# Minibinder substitutions against Skp

The target is the outer membrane chaperone Skp (OmpH) from Aquificota.

Target sequence: MKKFLLTLLFSAFLINFSFSAEKIVYLDTQKVFTQSKAGIDLKTALQQKAEKARAEIQAKASTVKQNDQLAMQQLQQEAMQKQQEIQKLQQKAVENFANFVKKAVEQWAKSKGYELVVDGQAVLYGKENYDKTAEFLKFLDEKYAKEKPDFLK

Starting binder sequence: SDRERRERLVQRVLDLLQELRSKMEEGSPDWMTAREAYNSLSADPSDPVIFKVLYFMQVGLGGVKEPAQARVIRQILDALDGLIFLIFRRKLRS

Modelled complex:
């Protein structure tokens, strides 16, 4: 009786645990950029920086007389300098975000037993069970909530 | 390739800027911003300065509310997001 019950439990366990055999999976990296909480927050933060810079330049422009060519040229130079600062910030922040994602892919893949993760844009065909984007997005959002990285720093 | 995608996005922004120019009053700040962006981008699409001009367009055009202009501006902003995505993907793959 105990042997028969153990055999039934072991068989039921095997039936209910269908392990994924995928060692090679892919991620839609555009969805990671557009749909992750970290990606959304990054774009919101960069947009706020740009809007603040625009508002500052507009405020100064409203105090400049149109017949004052020197003041207009100085304002243009200041606007260009501000824009260069924002572009550098944007490039660095996007690179910081990419590094954060790269670490997350490694940690997630190791935890799941995935051996190779491919950018989905390089995939011509794959069955849906090889697409792990939704699973990875959950992991990435949890990691983001715990670590609270500052990509603009 | 990322270069080919960047070139297509740049060409799309050029086409959209041309369409936007036809819908804007000459002499307005937004028309001058669009004209400057078009001139800078068309001079050397591979020049990093182009991202500065495109970013300035995104900021400068944010206040335009005319429906036809707003639709074109959204398409320009989407193309700029695509260019930023290429920075992300290049770094991710490095």
């Amino acid at each position: 009786m105990k042997k028969f019950l153990l055999t039934l439990l072991f068989s039921a366990f095997l039936i209910n645990f269908s392990f994924s055999a995928e060692k090679i999976v892919y991620l839609d990296t555009q969805k990671v950029f557009t749909q992750s909480k970290a990606g959304i927050d990054l774009k919101t933060a960069l947009q706020q920086k740009a809007e603040k810079a625009r508002a500052e330049i507009q405020a100064k422009a409203s105090t400049v007389k149109q017949n004052d060519q020197l003041a207009m040229q100085q304002l243009q130079q200041e606007a260009m300098q501000k824009q260069q600062e924002i572009q550098k910030l944007q490039q660095k922040a996007v690179e910081n975000f990419a590094n954060f994602v790269k670490k997350a892919v490694e940690q997630w893949a190791k935890s799941k037993g995935y051996e190779l993760v491919v950018d989905g844009q390089a995939v011509l065909y794959g069955k849906e069970n090889y697409d792990k984007t939704a699973e990875f997005l959950k992991f990435l959002d949890e990691k983001y909530a715990k670590e609270k990285p500052d990509f603009l720093k | 390739s990322d270069r080919e995608r960047r070139e297509r996005l740049v060409q799309r922004v050029l086409d959209l800027l041309q369409e936007l120019r036809s819908k804007m009053e000459e002499g307005s700040p937004d028309w001058m911003t669009a004209r400057e962006a078009y001139n800078s981008l068309s001079a050397d699409p591979s020049d990093p300065v182009i991202f500065k001009v495109l970013y300035f367009m995104q900021v400068g055009l944010g206040g335009v509310k005319e429906p036809a202009q707003a639709r074109v501006i959204r398409q320009i902003l989407d193309a700029l997001d695509g260019l930023i995505f290429l920075i992300f993907r290049r770094k991710l793959r490095s």

All structures and outcomes here are computed predictions, with no experiment to confirm them.

## K52T+V59R+R89E

The first variant, K52T+V59R+R89E, worsens predicted binding relative to the parent sequence (the best design so far, here the start). In the parent, binder Lys52 lies against target Gln83 and Gln87, Val59 meets target Ala50 and Arg54, and Arg89 hydrogen-bonds to target Gln121. The variant cannot be placed reliably. New like charges near target Arg54 and Asp119 may contribute, but no substitution is isolated.

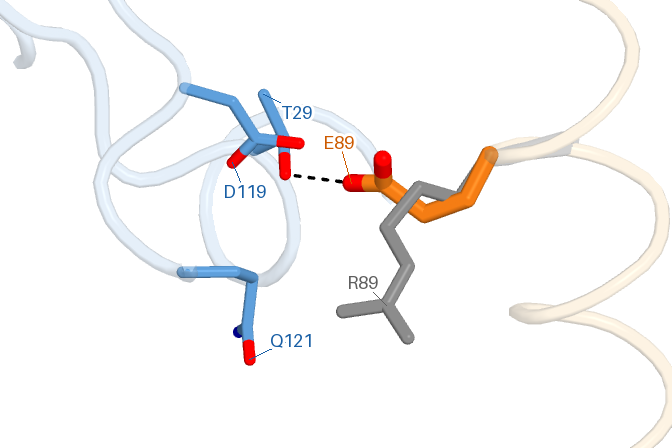
R89E near target Thr29, Asp119 and Gln121, with the old side chain gray, the new one orange and target residues blue. Only one of the repeated predictions is pictured each time, with dashes for its possible hydrogen bonds; the description keeps to bonds found in a majority of the models.

## G62A+I87V+L92V

G62A+I87V+L92V is flagged for a large predicted loss of affinity. Binder Gly62 and Ile87 only graze the target, whereas Leu92 nestles among target Thr29, Val101 and Lys102. Shortening that leucine is a plausible cause, though the variant has no dependable bound structure to check.

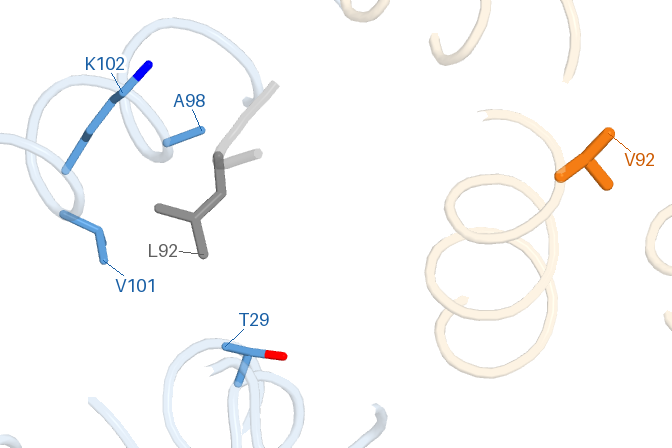
L92V laid onto the parent's pose, with target Thr29, Ala98, Val101 and Lys102.

## G60S+F88G+L92F

The computed effect of G60S+F88G+L92F on affinity is strongly detrimental. Binder Gly60 has no consistent target partner, but Phe88 covers a hydrophobic patch of target Phe33, Phe97, Ala98 and Val101. Glycine would leave that patch bare, and a ring at binder position 92 may crowd its site. Both are inferences, since the variant's placement is uncertain.

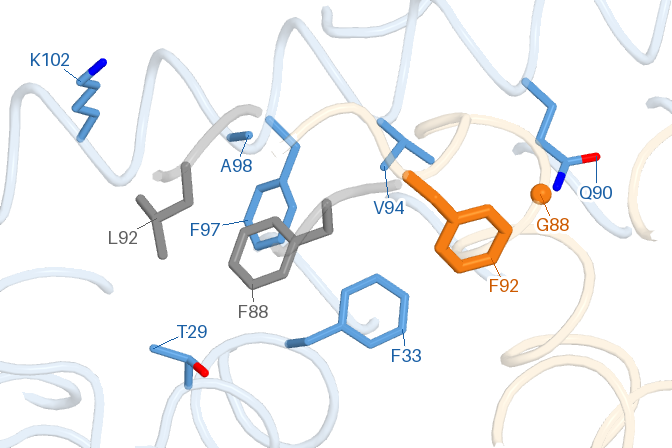
F88G+L92F laid onto the parent's pose, with target residues including Thr29, Phe33, Phe97 and Lys102.

## L92M

Consider L92M alone: it badly hurts predicted binding. No credible bound arrangement emerges, even though methionine is also hydrophobic. The site formed by target Thr29, Val101 and Lys102 may need leucine's particular length and branching.

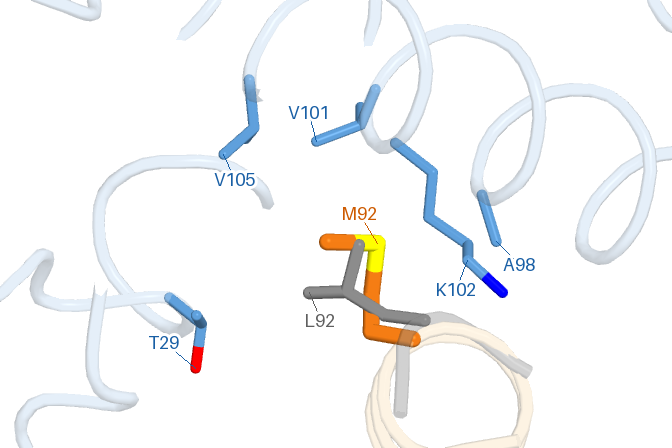
L92M among target Thr29, Ala98, Val101, Lys102 and Val105.

## N39E+K91L+R93F

As far as predicted binding goes, N39E+K91L+R93F is highly beneficial, and it becomes the parent sequence. On binder helix 4, Leu91 inherits the lysine's contacts with target Glu95 and Ala98. Phe93 rests against target Asp119, giving up the arginine's salt bridge. Binder position 39, on helix 2, has no stable target contact before or after. Nonpolar side chains may be cheaper to bury here than charged ones, but the gain belongs to the group.

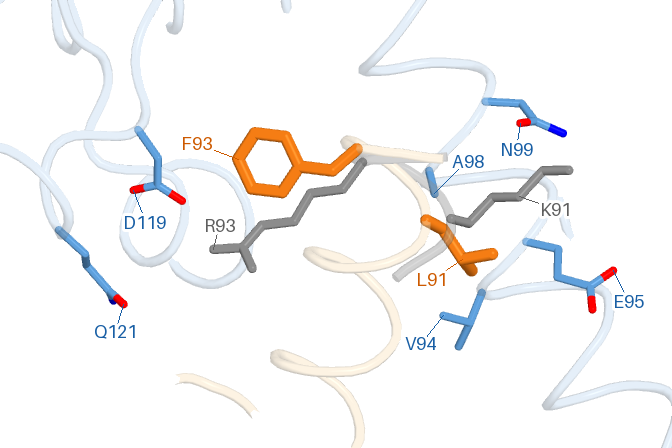
K91L+R93F with target residues including Glu95, Ala98 and Asp119.

## F56Y

Once F56Y is made, the binder is expected to grip more tightly than the parent sequence, so the substitution carries forward. Both rings sit against target Gln83 from binder helix 3, and binder Lys52 regains contact with that glutamine. A hydroxyl may suit this polar surface, although no new hydrogen bond appears.

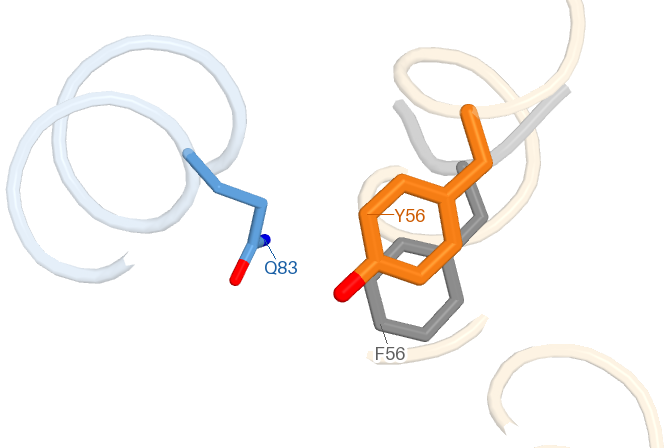
F56Y beside target Gln83.

## F88Y

In the case of F88Y, modelled binding worsens sharply. The ring keeps its contacts with target Phe33, Phe97, Ala98 and Val101 and adds a hydrogen bond to the backbone of target Thr29. Binder Asp81 also gains a salt bridge to target Lys43. These additions do not explain a loss; burying a hydroxyl in a hydrophobic pocket may cost more than they repay.

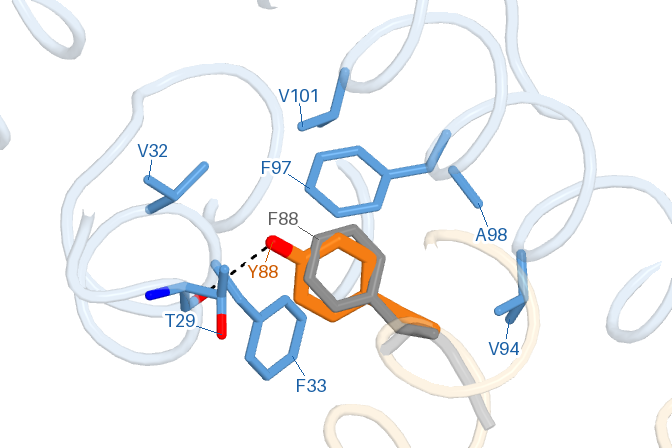
F88Y among target residues including Thr29, Phe33, Phe97 and Val101.

## F88S

F88S draws a flag for a steep drop in predicted affinity. The binder no longer settles into a trustworthy position. Small, polar serine presumably cannot replace the ring's packing against target Phe33, Phe97, Ala98 and Val101, and Phe88 stays.

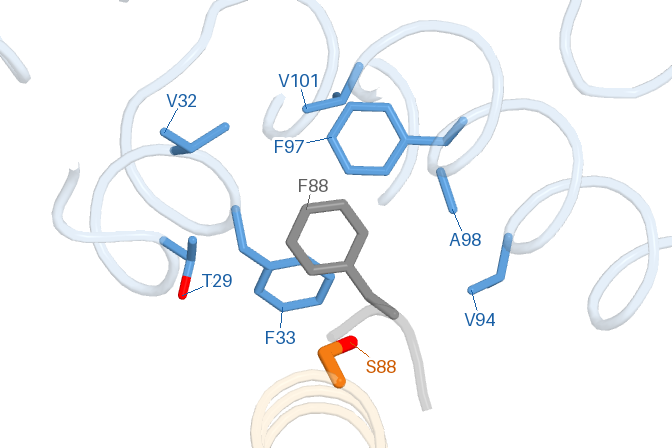
F88S laid onto the parent's pose, with target residues including Phe33, Phe97, Ala98 and Val101.

## L54Q

Little effect on affinity is expected from L54Q, and it is not adopted. Either side chain only brushes target Gln90. Elsewhere, binder Tyr55 trades target Ala50 for Lys82, Val59 reaches target Ala53, and Asp81 pairs with target Lys43, while Lys52 and Tyr56 leave target Gln83. These shifts may roughly cancel.

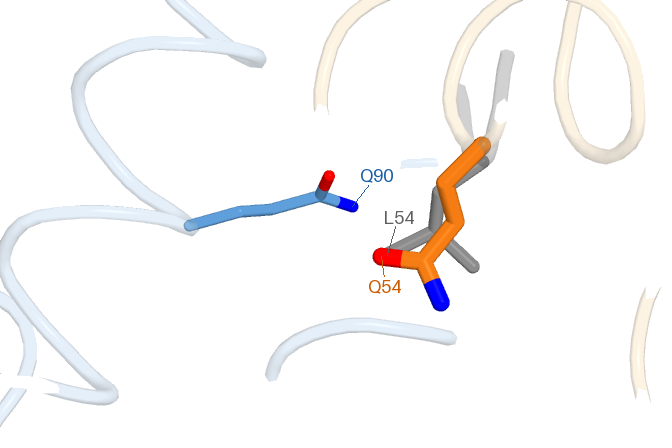
L54Q beside target Gln90.

## P48A

Turning to P48A, predicted binding is essentially unchanged, and the parent sequence stands. This helix 3 position hydrogen-bonds to target Gln87 through its backbone, which probably explains why alanine serves as well as proline.

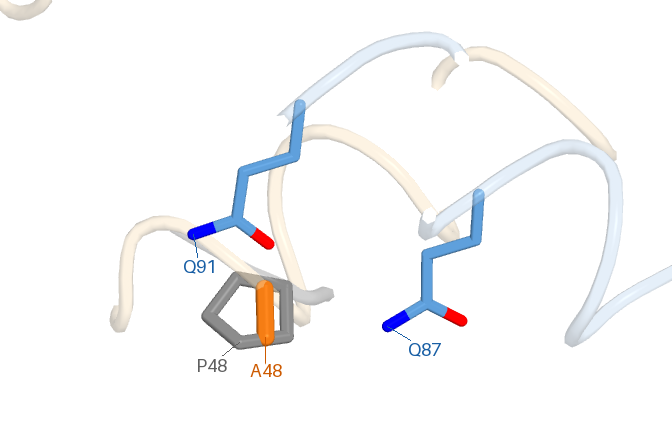
P48A near target Gln87 and Gln91.

## Q11E

For modelled binding, Q11E is strongly detrimental. Neither glutamine nor glutamate at this helix 1 position makes lasting contact with the target, so the contacts offer no explanation. An indirect effect of the added charge is possible.

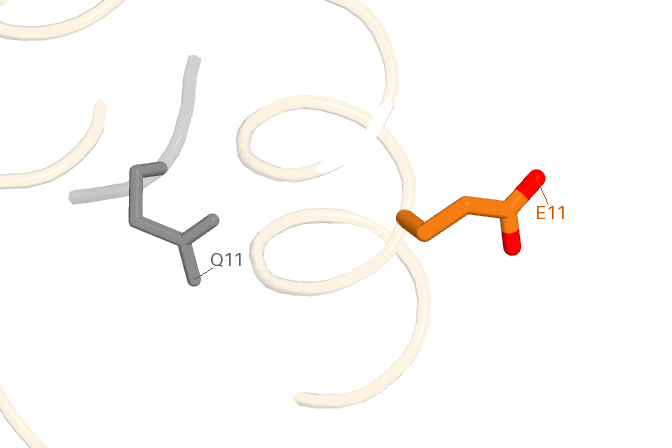
Q11E with the old binder laid onto the new pose and no target residue close enough to draw.

## F51T+Y56N+V59D

With F51T+Y56N+V59D, the binder is predicted to hold far more loosely than the parent sequence. In the parent, binder Phe51 spans target Gln87, Gln90, Gln91 and Val94, Tyr56 meets target Gln83, and Val59 meets target Arg54. Small polar replacements probably strip much of the packing surface from helix 3, though the variant's bound geometry is unresolved.

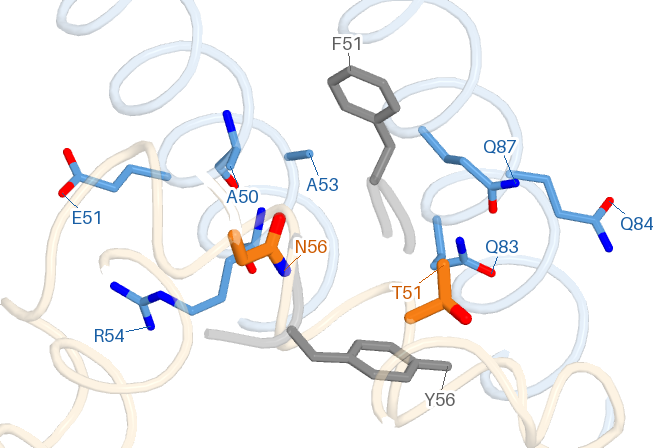
F51T+Y56N laid onto the parent's pose, with target residues including Arg54, Gln83 and Gln87.

## Y55A+V59I+I87K

In the case of Y55A+V59I+I87K, predicted binding holds about level, and the parent sequence is retained. Binder Ala55 keeps target Gln83 but loses Ala50 and Ile86. The larger Ile59, a helical turn away, now covers target Ala50, Ala53, Gln83 and Ile86 as well as Arg54, which suggests that it compensates for the missing ring. Binder position 87 still only skims target Val94.

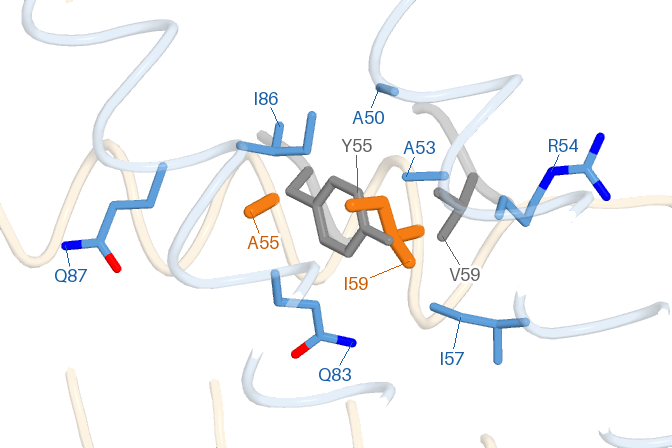
Y55A+V59I with target residues including Ala50, Ala53, Arg54, Gln83 and Ile86.

## F51L

The flag on F51L is a large computed loss of affinity. Leucine retains target Gln90 and Gln91 but no longer reaches Gln87 or Val94. On helix 4, binder Ile84 also loses target Val94, and Leu91 exchanges target Ala98 for Val94. The broad ring may help seat both binder helices.

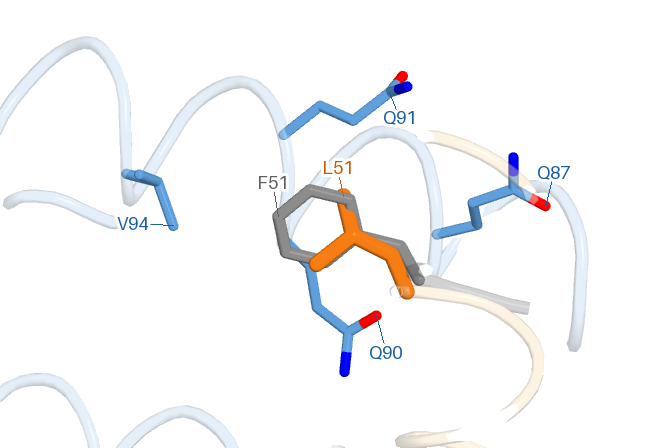
F51L with target Gln87, Gln90, Gln91 and Val94.

## K52R+Y55L+D81E

The predicted effect of K52R+Y55L+D81E on affinity is severely detrimental. Binder Glu81 forms a salt bridge with target Lys43, and Leu91 picks up target Val94. However, binder Arg52 and Tyr56 lose target Gln83, Leu55 misses target Ala50, and Ile84 leaves target Val94. The lost packing may outweigh the gains, with no single substitution identifiable as the cause.

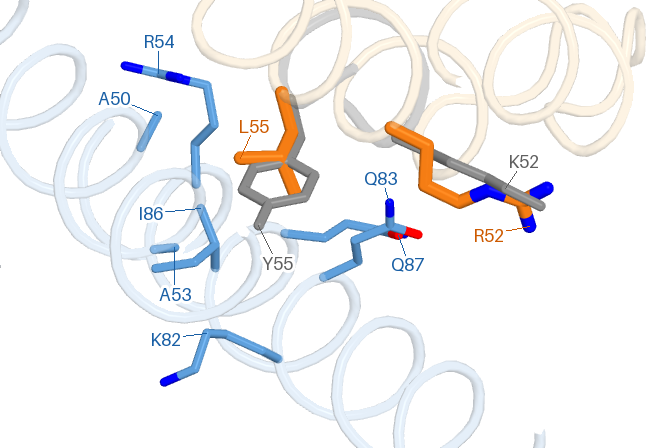
K52R+Y55L with target residues including Ala50, Gln83, Ile86 and Gln87.

## Y55F

Consider Y55F: it greatly hurts predicted binding. Without its hydroxyl, the ring keeps target Gln83 and Ile86 but loses Ala50, and binder Lys52 parts from target Gln83 and Gln87. The hydroxyl may help position helix 3 when Val59 is its neighbor. Losing Ala50 is an incomplete explanation, since the L54Q variant tolerates that.

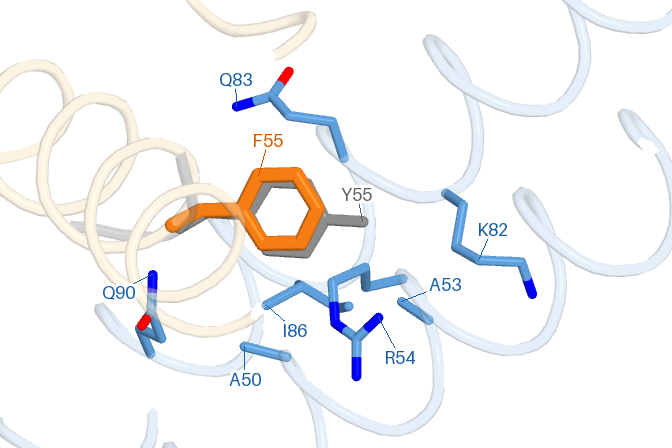
Y55F with target residues including Ala50, Gln83 and Ile86.

## The resulting design and what Skp favors

The best design is N39E+F56Y+K91L+R93F. It is predicted to bind far better than the start, with a confidently modelled interface.

Final binder sequence: SDRERRERLVQRVLDLLQELRSKMEEGSPDWMTAREAYESLSADPSDPVIFKVLYYMQVGLGGVKEPAQARVIRQILDALDGLIFLIFRRLLFS

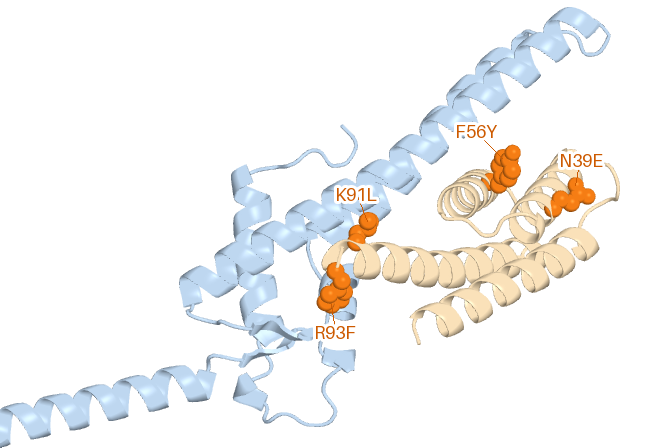
The final complex, with the target pale blue, the binder pale orange and side chains that differ from the start as orange spheres.

The predictions favor closely fitted packing from binder helices 3 and 4. On helix 4, they want Phe88 in the pocket of target Phe33, Phe97, Ala98 and Val101, and Leu92 against target Thr29, Val101 and Lys102. Binder Ile84 and Phe85 extend this nonpolar face, although neither is varied. Hydrophobic Leu91 and Phe93 are favored as a set with Glu39, while binder Arg89 supplies a salt bridge to target Asp119 and a hydrogen bond to target Gln121.

On helix 3, the predictions favor aromatic rings along the target's glutamine-rich helix: phenylalanine at binder position 51 and tyrosines at 55 and 56. Alanine at 55 is tolerated in a variant where Ile59 covers the vacated surface. Binder positions 48, 54 and 87 appear more permissive.

The predictions argue against shrinking binder Phe88 or making it polar, and against seemingly mild substitutions such as L92M, F51L, Y55F and the off-interface Q11E. No variant that adds a salt bridge to target Lys43 improves computed binding, so preserving side-chain fit looks more valuable than adding that charge pair.